# Side-chain substitutions in a nanobody designed against a RelE/ParE toxin

The target was a type II toxin-antitoxin system RelE/ParE family toxin from Pseudomonadota.

Target sequence: MKIYLAKTFARWARKERLAKEDLCRAAREIGDGLVDARLGGLLVKKRIARTGGGKSGGYRTIVMFRAGERMVFLYGFPKNAQSNLSPRELEAYLALAKIFDGFSEKDMARLGAEKELTEVVCDEC

Starting nanobody, numbered sequentially along the chain: EVQLVESGGGVVQPGGSLRLSCAASGFTLSDYNMYWYRQAAGIERELIASIVFSFLPRYVDSVKGRFTISRDNSENTMYLQMNSLRAEDTGLYYCARDKEKDSQRPFLPDPNFLYWGQGTLVTVSS

Nothing was measured in the laboratory; all structures and outcomes described here are computational predictions.

## The CDR loops against the toxin's helices

Trial 1 combined K101G and F107Y in the nanobody's CDR3, and the variant ranked worse than its parent sequence, the starting design. K101 had rested against the toxin's R11 despite their shared positive charge, while F107 had lain against R88 and E89 on another toxin helix. The variant could not be placed reliably on the target, so its contacts offered no explanation, and neither substitution could be blamed alone.

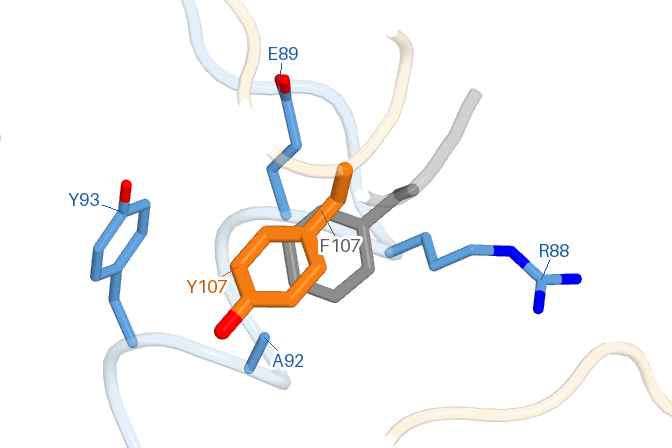
F107Y beside toxin residues R88, E89, A92 and Y93, with the old side chain in gray, the new one in orange and the target's residues in blue. Each close-up shows one of several predicted models, with close polar atoms joined by dashes; the text follows the consensus of the predictions, so the two can differ.

In trial 2, F55R in CDR2 was predicted to weaken binding greatly. The phenylalanine had packed against the toxin's L96, F100 and E116, and with arginine no dependable binding arrangement emerged. Although arginine could in principle pair with E116, this patch is largely nonpolar and probably suited an aromatic ring much better than a charged group.

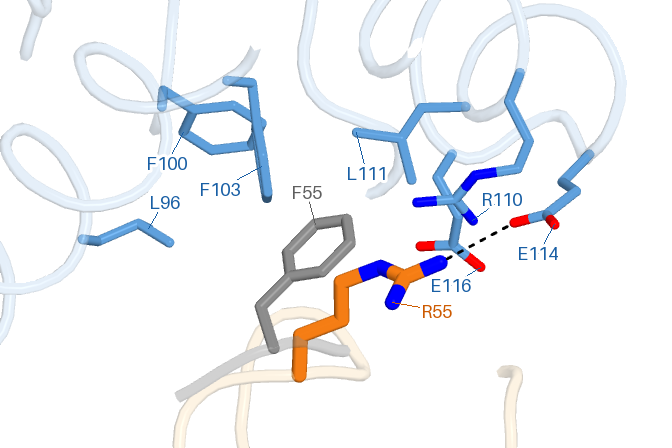
F55R among toxin residues including L96, F100 and E116.

Trial 3 introduced R105G in CDR3, and predicted affinity was far lower. R105 had lain along the toxin's Y75 and formed a salt bridge with its E89. Glycine has no side chain to do either, and it also makes a loop more flexible. Either effect may have contributed, but the modelled complex was too uncertain to tell.

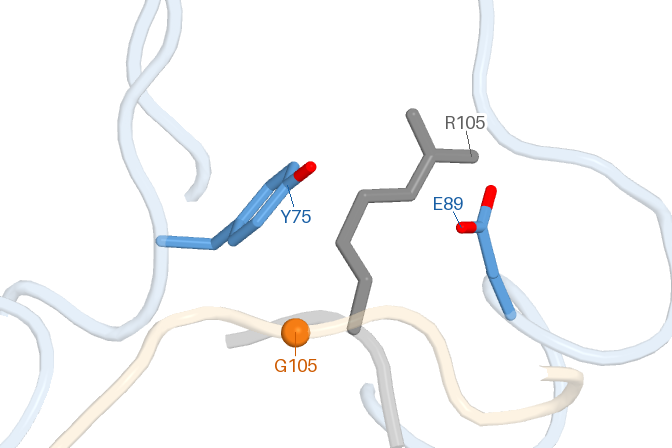
R105G with toxin residues Y75 and E89.

The D102Q substitution of trial 4, also in CDR3, left predicted binding about the same. The aspartate had packed against the toxin's K7, T8 and R11 and formed a salt bridge with K7; the glutamine instead made a hydrogen bond from its backbone to R11. Elsewhere, the nanobody's R58 left toxin A92, and its K101 moved away from toxin R11. The new bond and reduced charge repulsion may have offset the losses. The parent sequence was retained.

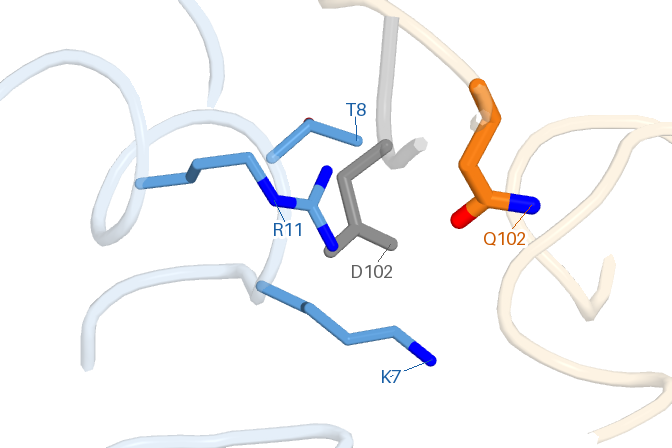
D102Q with toxin residues K7, T8 and R11.

## CDR2 and the middle of CDR3

Trial 5 paired F55T in CDR2 with Q104F in CDR3 and ranked far worse. Q104 had sat among the toxin's T8, W12 and Y75, making a hydrogen bond to the backbone of strand residue G76 while its own backbone bonded to toxin Y93. A phenylalanine side chain cannot replace the bond to G76, and threonine offers toxin L96 and F100 much less nonpolar surface than F55 did. With no trustworthy structure for the variant, both remained plausible causes.

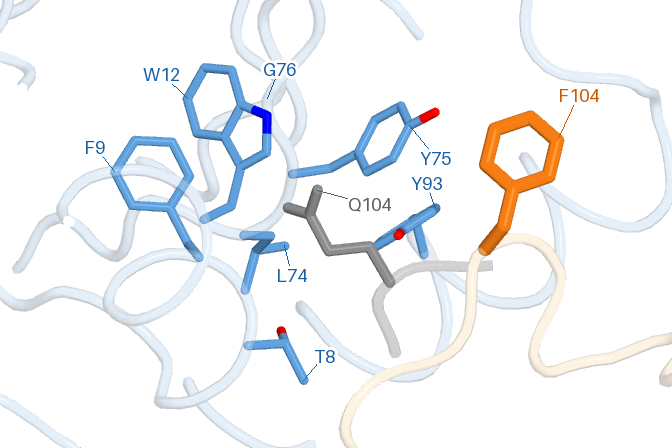
Q104F, with the variant laid onto the earlier design's pose, near toxin residues including T8, W12, Y75, G76 and Y93.

With S54Y and Q104Y in trial 6, predicted binding was much weaker. In the parent sequence, S54 of CDR2 had made a hydrogen bond to E116 in a toxin loop, and Q104 had reached the toxin's strand. Tyrosine can form hydrogen bonds, but its hydroxyl sits at the end of a bulky, rigid ring that may have fitted poorly at either site. The variant's position on the toxin was unresolved.

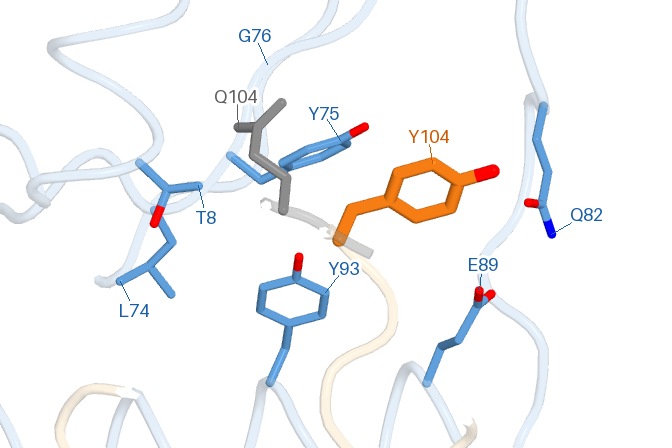
Q104Y near toxin residues including T8, Y75, G76 and Y93.

Trial 7 tested S103N in CDR3, which was predicted to be harmless but brought no gain. The serine had only grazed the toxin's T8, and the asparagine found no lasting partner. This side chain therefore seemed to contribute little, even though its neighbours were closely engaged. The substitution was not carried forward.

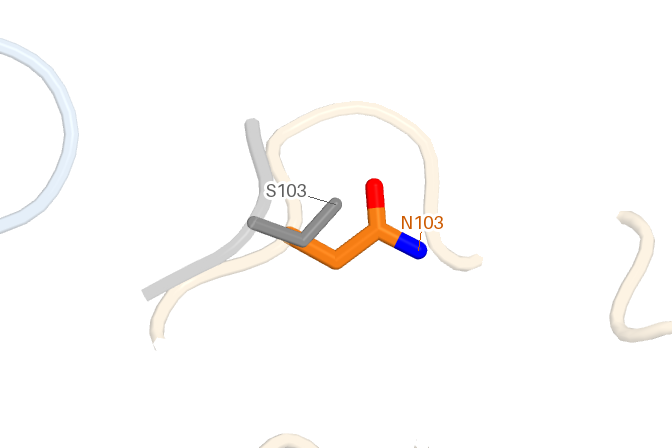
S103N, with no toxin residue close enough to be drawn.

## Around the toxin's R88 to A92

Trial 8 made the CDR3 substitutions F107W and L108S, and the variant probably ranked worse. Tryptophan did not maintain the packing of F107 against the toxin's R88 and E89, while position 108 had no persistent contact before or after. The nanobody's F55 gained contact with toxin I99. The larger ring may have been harder to seat against the helix, although an effect of L108S on the loop could not be excluded.

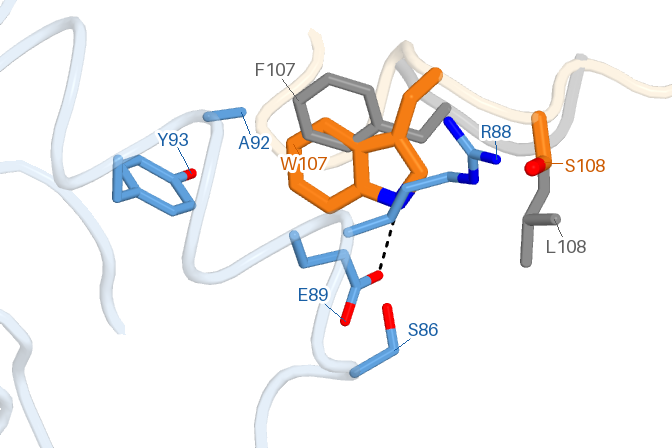
F107W and L108S with toxin residues S86, R88, E89, A92 and Y93.

In trial 9, R58M in CDR2 was predicted to strengthen binding greatly. Arginine had packed only against the toxin's A92, whereas methionine lay against both E91 and A92. The arginine had formed no salt bridge with the target, so it may have paid the cost of partly burying a charge for little return. A flexible, uncharged methionine could cover the alanine and the carbon chain of the glutamate without that cost. The R58M variant became the parent sequence.

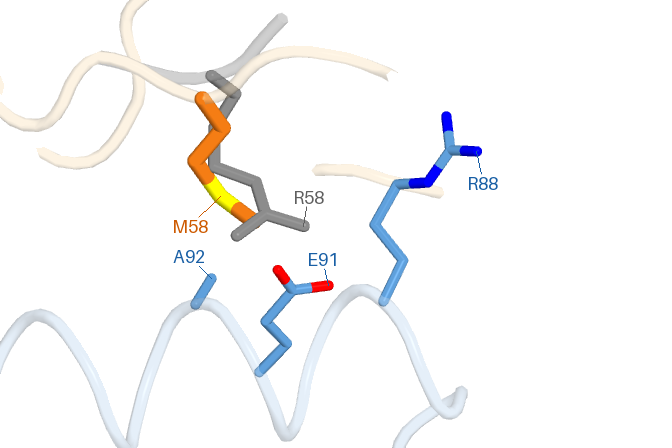
R58M with toxin residues R88, E91 and A92.

Trial 10 added F107S and L108R to this parent sequence, and predicted affinity was lower. F107 had packed against the toxin's R88 and E89, with a hydrogen bond from its backbone to E89; serine scarcely reached E89. L108 had brushed the same glutamate, but arginine formed no stable pairing with it. New contacts from nanobody S30 to toxin K7 and from nanobody P106 to toxin A92 did not compensate. Loss of the ring was a likely cause, though it was not tested alone.

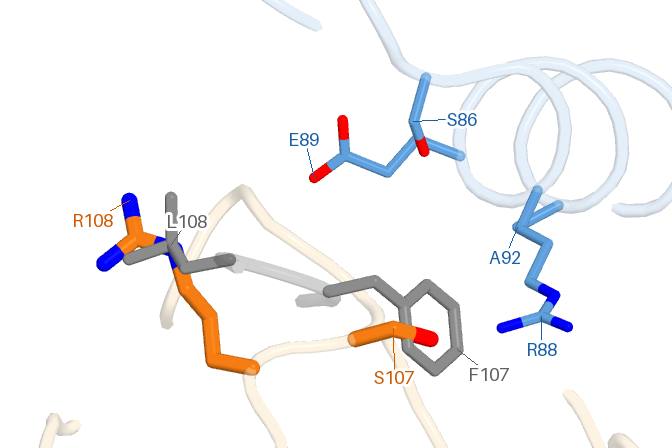
F107S and L108R with toxin residues S86, R88, E89 and A92.

## CDR3 across the toxin's strand and helices

The K101L and Q104M variant of trial 11 ranked far worse than the parent sequence. Leucine kept the packing against toxin R11 while removing the like charge beside it. Methionine, however, gave up all the contacts of Q104 and lay against toxin F77 instead. The salt bridge between nanobody D102 and toxin K7 also disappeared, as did packing of the nanobody's F53 and M58 against toxin A92 and E91, respectively. The disturbance thus extended well beyond the substituted residues.

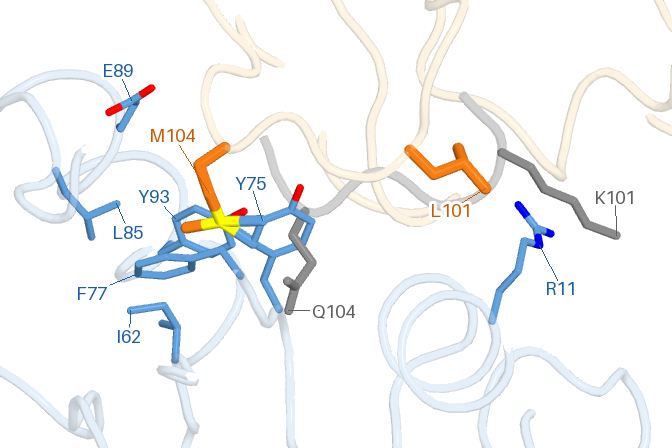
Q104M and K101L, with the old binder laid onto the new pose, near toxin residues including R11, Y75, F77 and Y93.

Trial 12 examined Q104M alone, and predicted binding was much weaker. Here methionine preserved the packing against the toxin's T8, W12 and Y75, and its backbone still bonded to toxin Y93, but the hydrogen bond to toxin G76 was gone. Elsewhere, nanobody R105 gained a hydrogen bond to toxin Y75, while M58 lost toxin E91 and F107 lost its bond to toxin E89.

Methionine resembles glutamine in size but lacks its amide. The comparison suggested that filling this site was insufficient, and that the toxin's backbone needed a polar partner. It also showed that Q104M could account for the previous result without K101L.

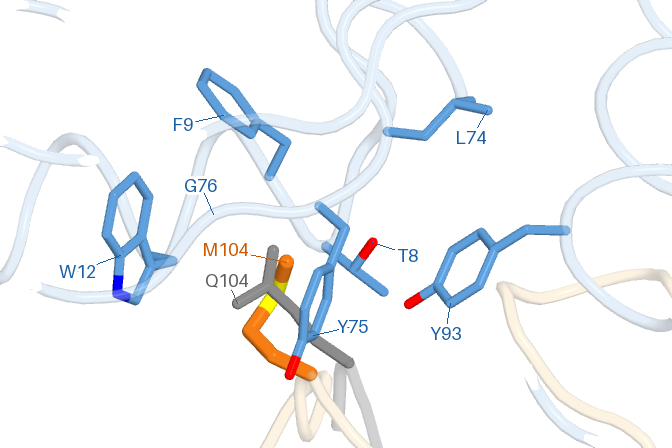
Q104M among toxin residues including T8, W12, Y75, G76 and Y93.

Trial 13 combined F107Y and P111K in CDR3, and predicted affinity was higher. Tyrosine kept the packing against the toxin's R88 and E89 and the backbone hydrogen bond to E89. Position 111 had no sustained contact as either proline or lysine, but nanobody R105 gained a hydrogen bond to the backbone of toxin N84.

A subtle adjustment of the loop may have been responsible, and neither substitution could be credited alone. F107Y had also appeared in trial 1, with a different partner and parent sequence and the opposite result. Both substitutions joined R58M in the parent sequence.

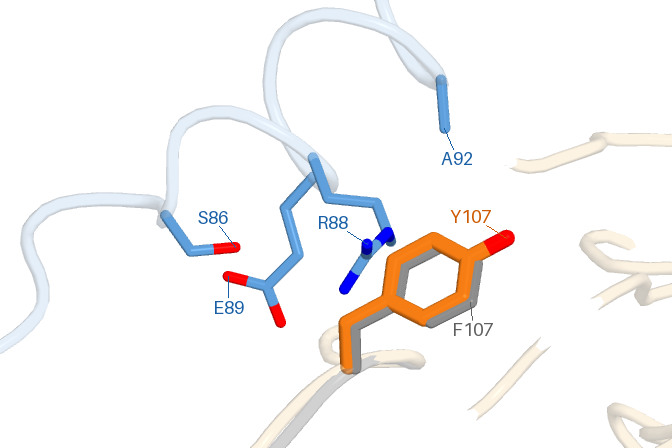
F107Y with toxin residues S86, R88, E89 and A92.

In trial 14, K101P with Q104G was predicted to be very harmful. K101 had merely been close to the like charge of toxin R11, whereas Q104 had retained its packing and hydrogen bonds. Glycine removed the side chain that reached toxin G76, and proline may also have distorted the loop by restricting its backbone. No reliable complex was obtained to distinguish these effects.

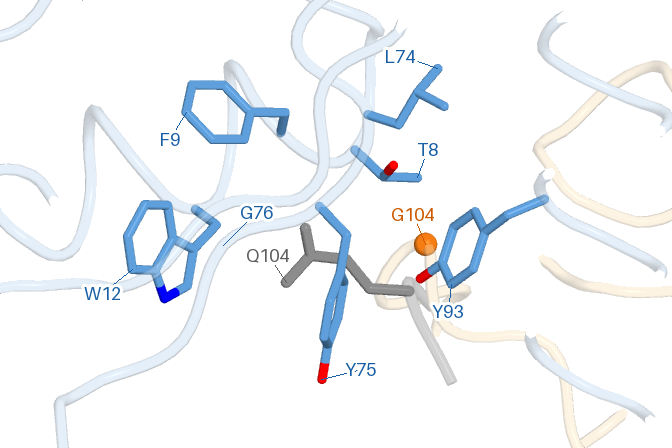
Q104G among toxin residues including T8, W12, Y75, G76 and Y93.

## CDR2 and the toxin's nonpolar helix face

Trial 15 brought together F55P and Q104M, and the variant ranked far worse. F55 had covered the toxin's L96, I99 and F100, a surface that the small proline ring was unlikely to span. The variant had no well-defined placement on the toxin. Because Q104M alone had already been predicted to weaken binding greatly, the trial said little about the separate cost of proline.

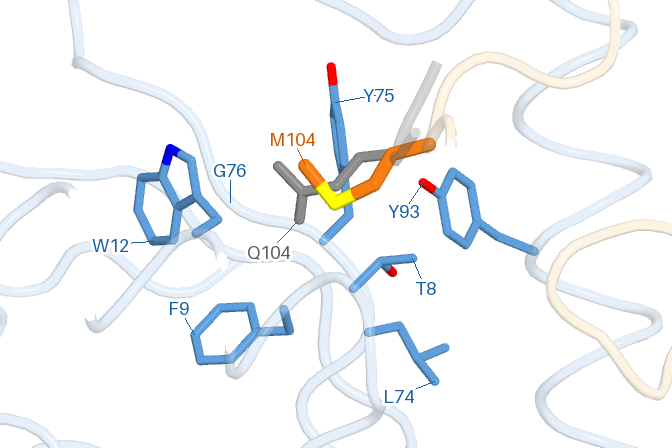
Q104M with surrounding toxin residues including T8, W12, Y75, G76 and Y93.

Trial 16 introduced L56H in CDR2, and predicted binding was weaker. Leucine had packed against the toxin's A92, A95 and L96; histidine lay farther along the helix, against A95, L96 and I99, and the nanobody shifted. Its F55 gained toxin F103, L111 and E116, but its F53 lost toxin A92 and Y93, and framework residue L47 lost toxin R88. The more polar ring probably suited this nonpolar surface less well than leucine, and the parent sequence was kept.

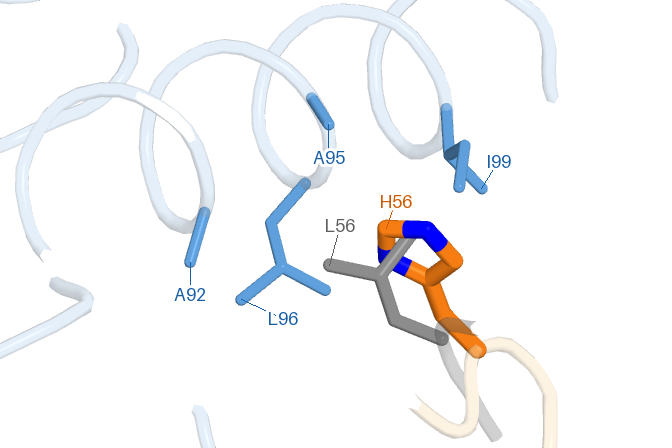
L56H with toxin residues A92, A95, L96 and I99.

## The whole interface

The best design came from trial 13 and carried R58M, F107Y and P111K. It ranked far better than the starting design, and its interface was predicted with confidence.

Final nanobody: EVQLVESGGGVVQPGGSLRLSCAASGFTLSDYNMYWYRQAAGIERELIASIVFSFLPMYVDSVKGRFTISRDNSENTMYLQMNSLRAEDTGLYYCARDKEKDSQRPYLPDKNFLYWGQGTLVTVSS

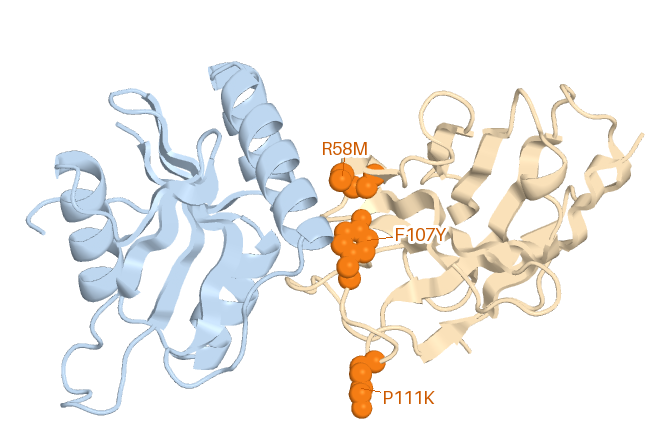
The final complex, with the toxin in pale blue, the nanobody in pale orange and the side chains that differ from the start as orange spheres.

The predictions favored a binder that covered the toxin's helix from E91 to F100 with nonpolar CDR2 side chains: F53, F55, L56 and M58. Beside them, nanobody S54 made a hydrogen bond to toxin E116, and framework residue K64 formed a salt bridge with toxin E91.

In CDR3, the predictions favored a glutamine at 104 to bond with the backbone of toxin G76, an arginine at 105 to pair with toxin E89, and a phenylalanine or tyrosine at 107 against toxin R88 and E89. Nanobody positions 102 and 103 were more forgiving, accepting glutamine and asparagine, respectively.

The clearest choices to avoid were arginine at 55 or 58, histidine at 56, glycine at 105 and loss of the amide at 104, even when the replacement was similar in size.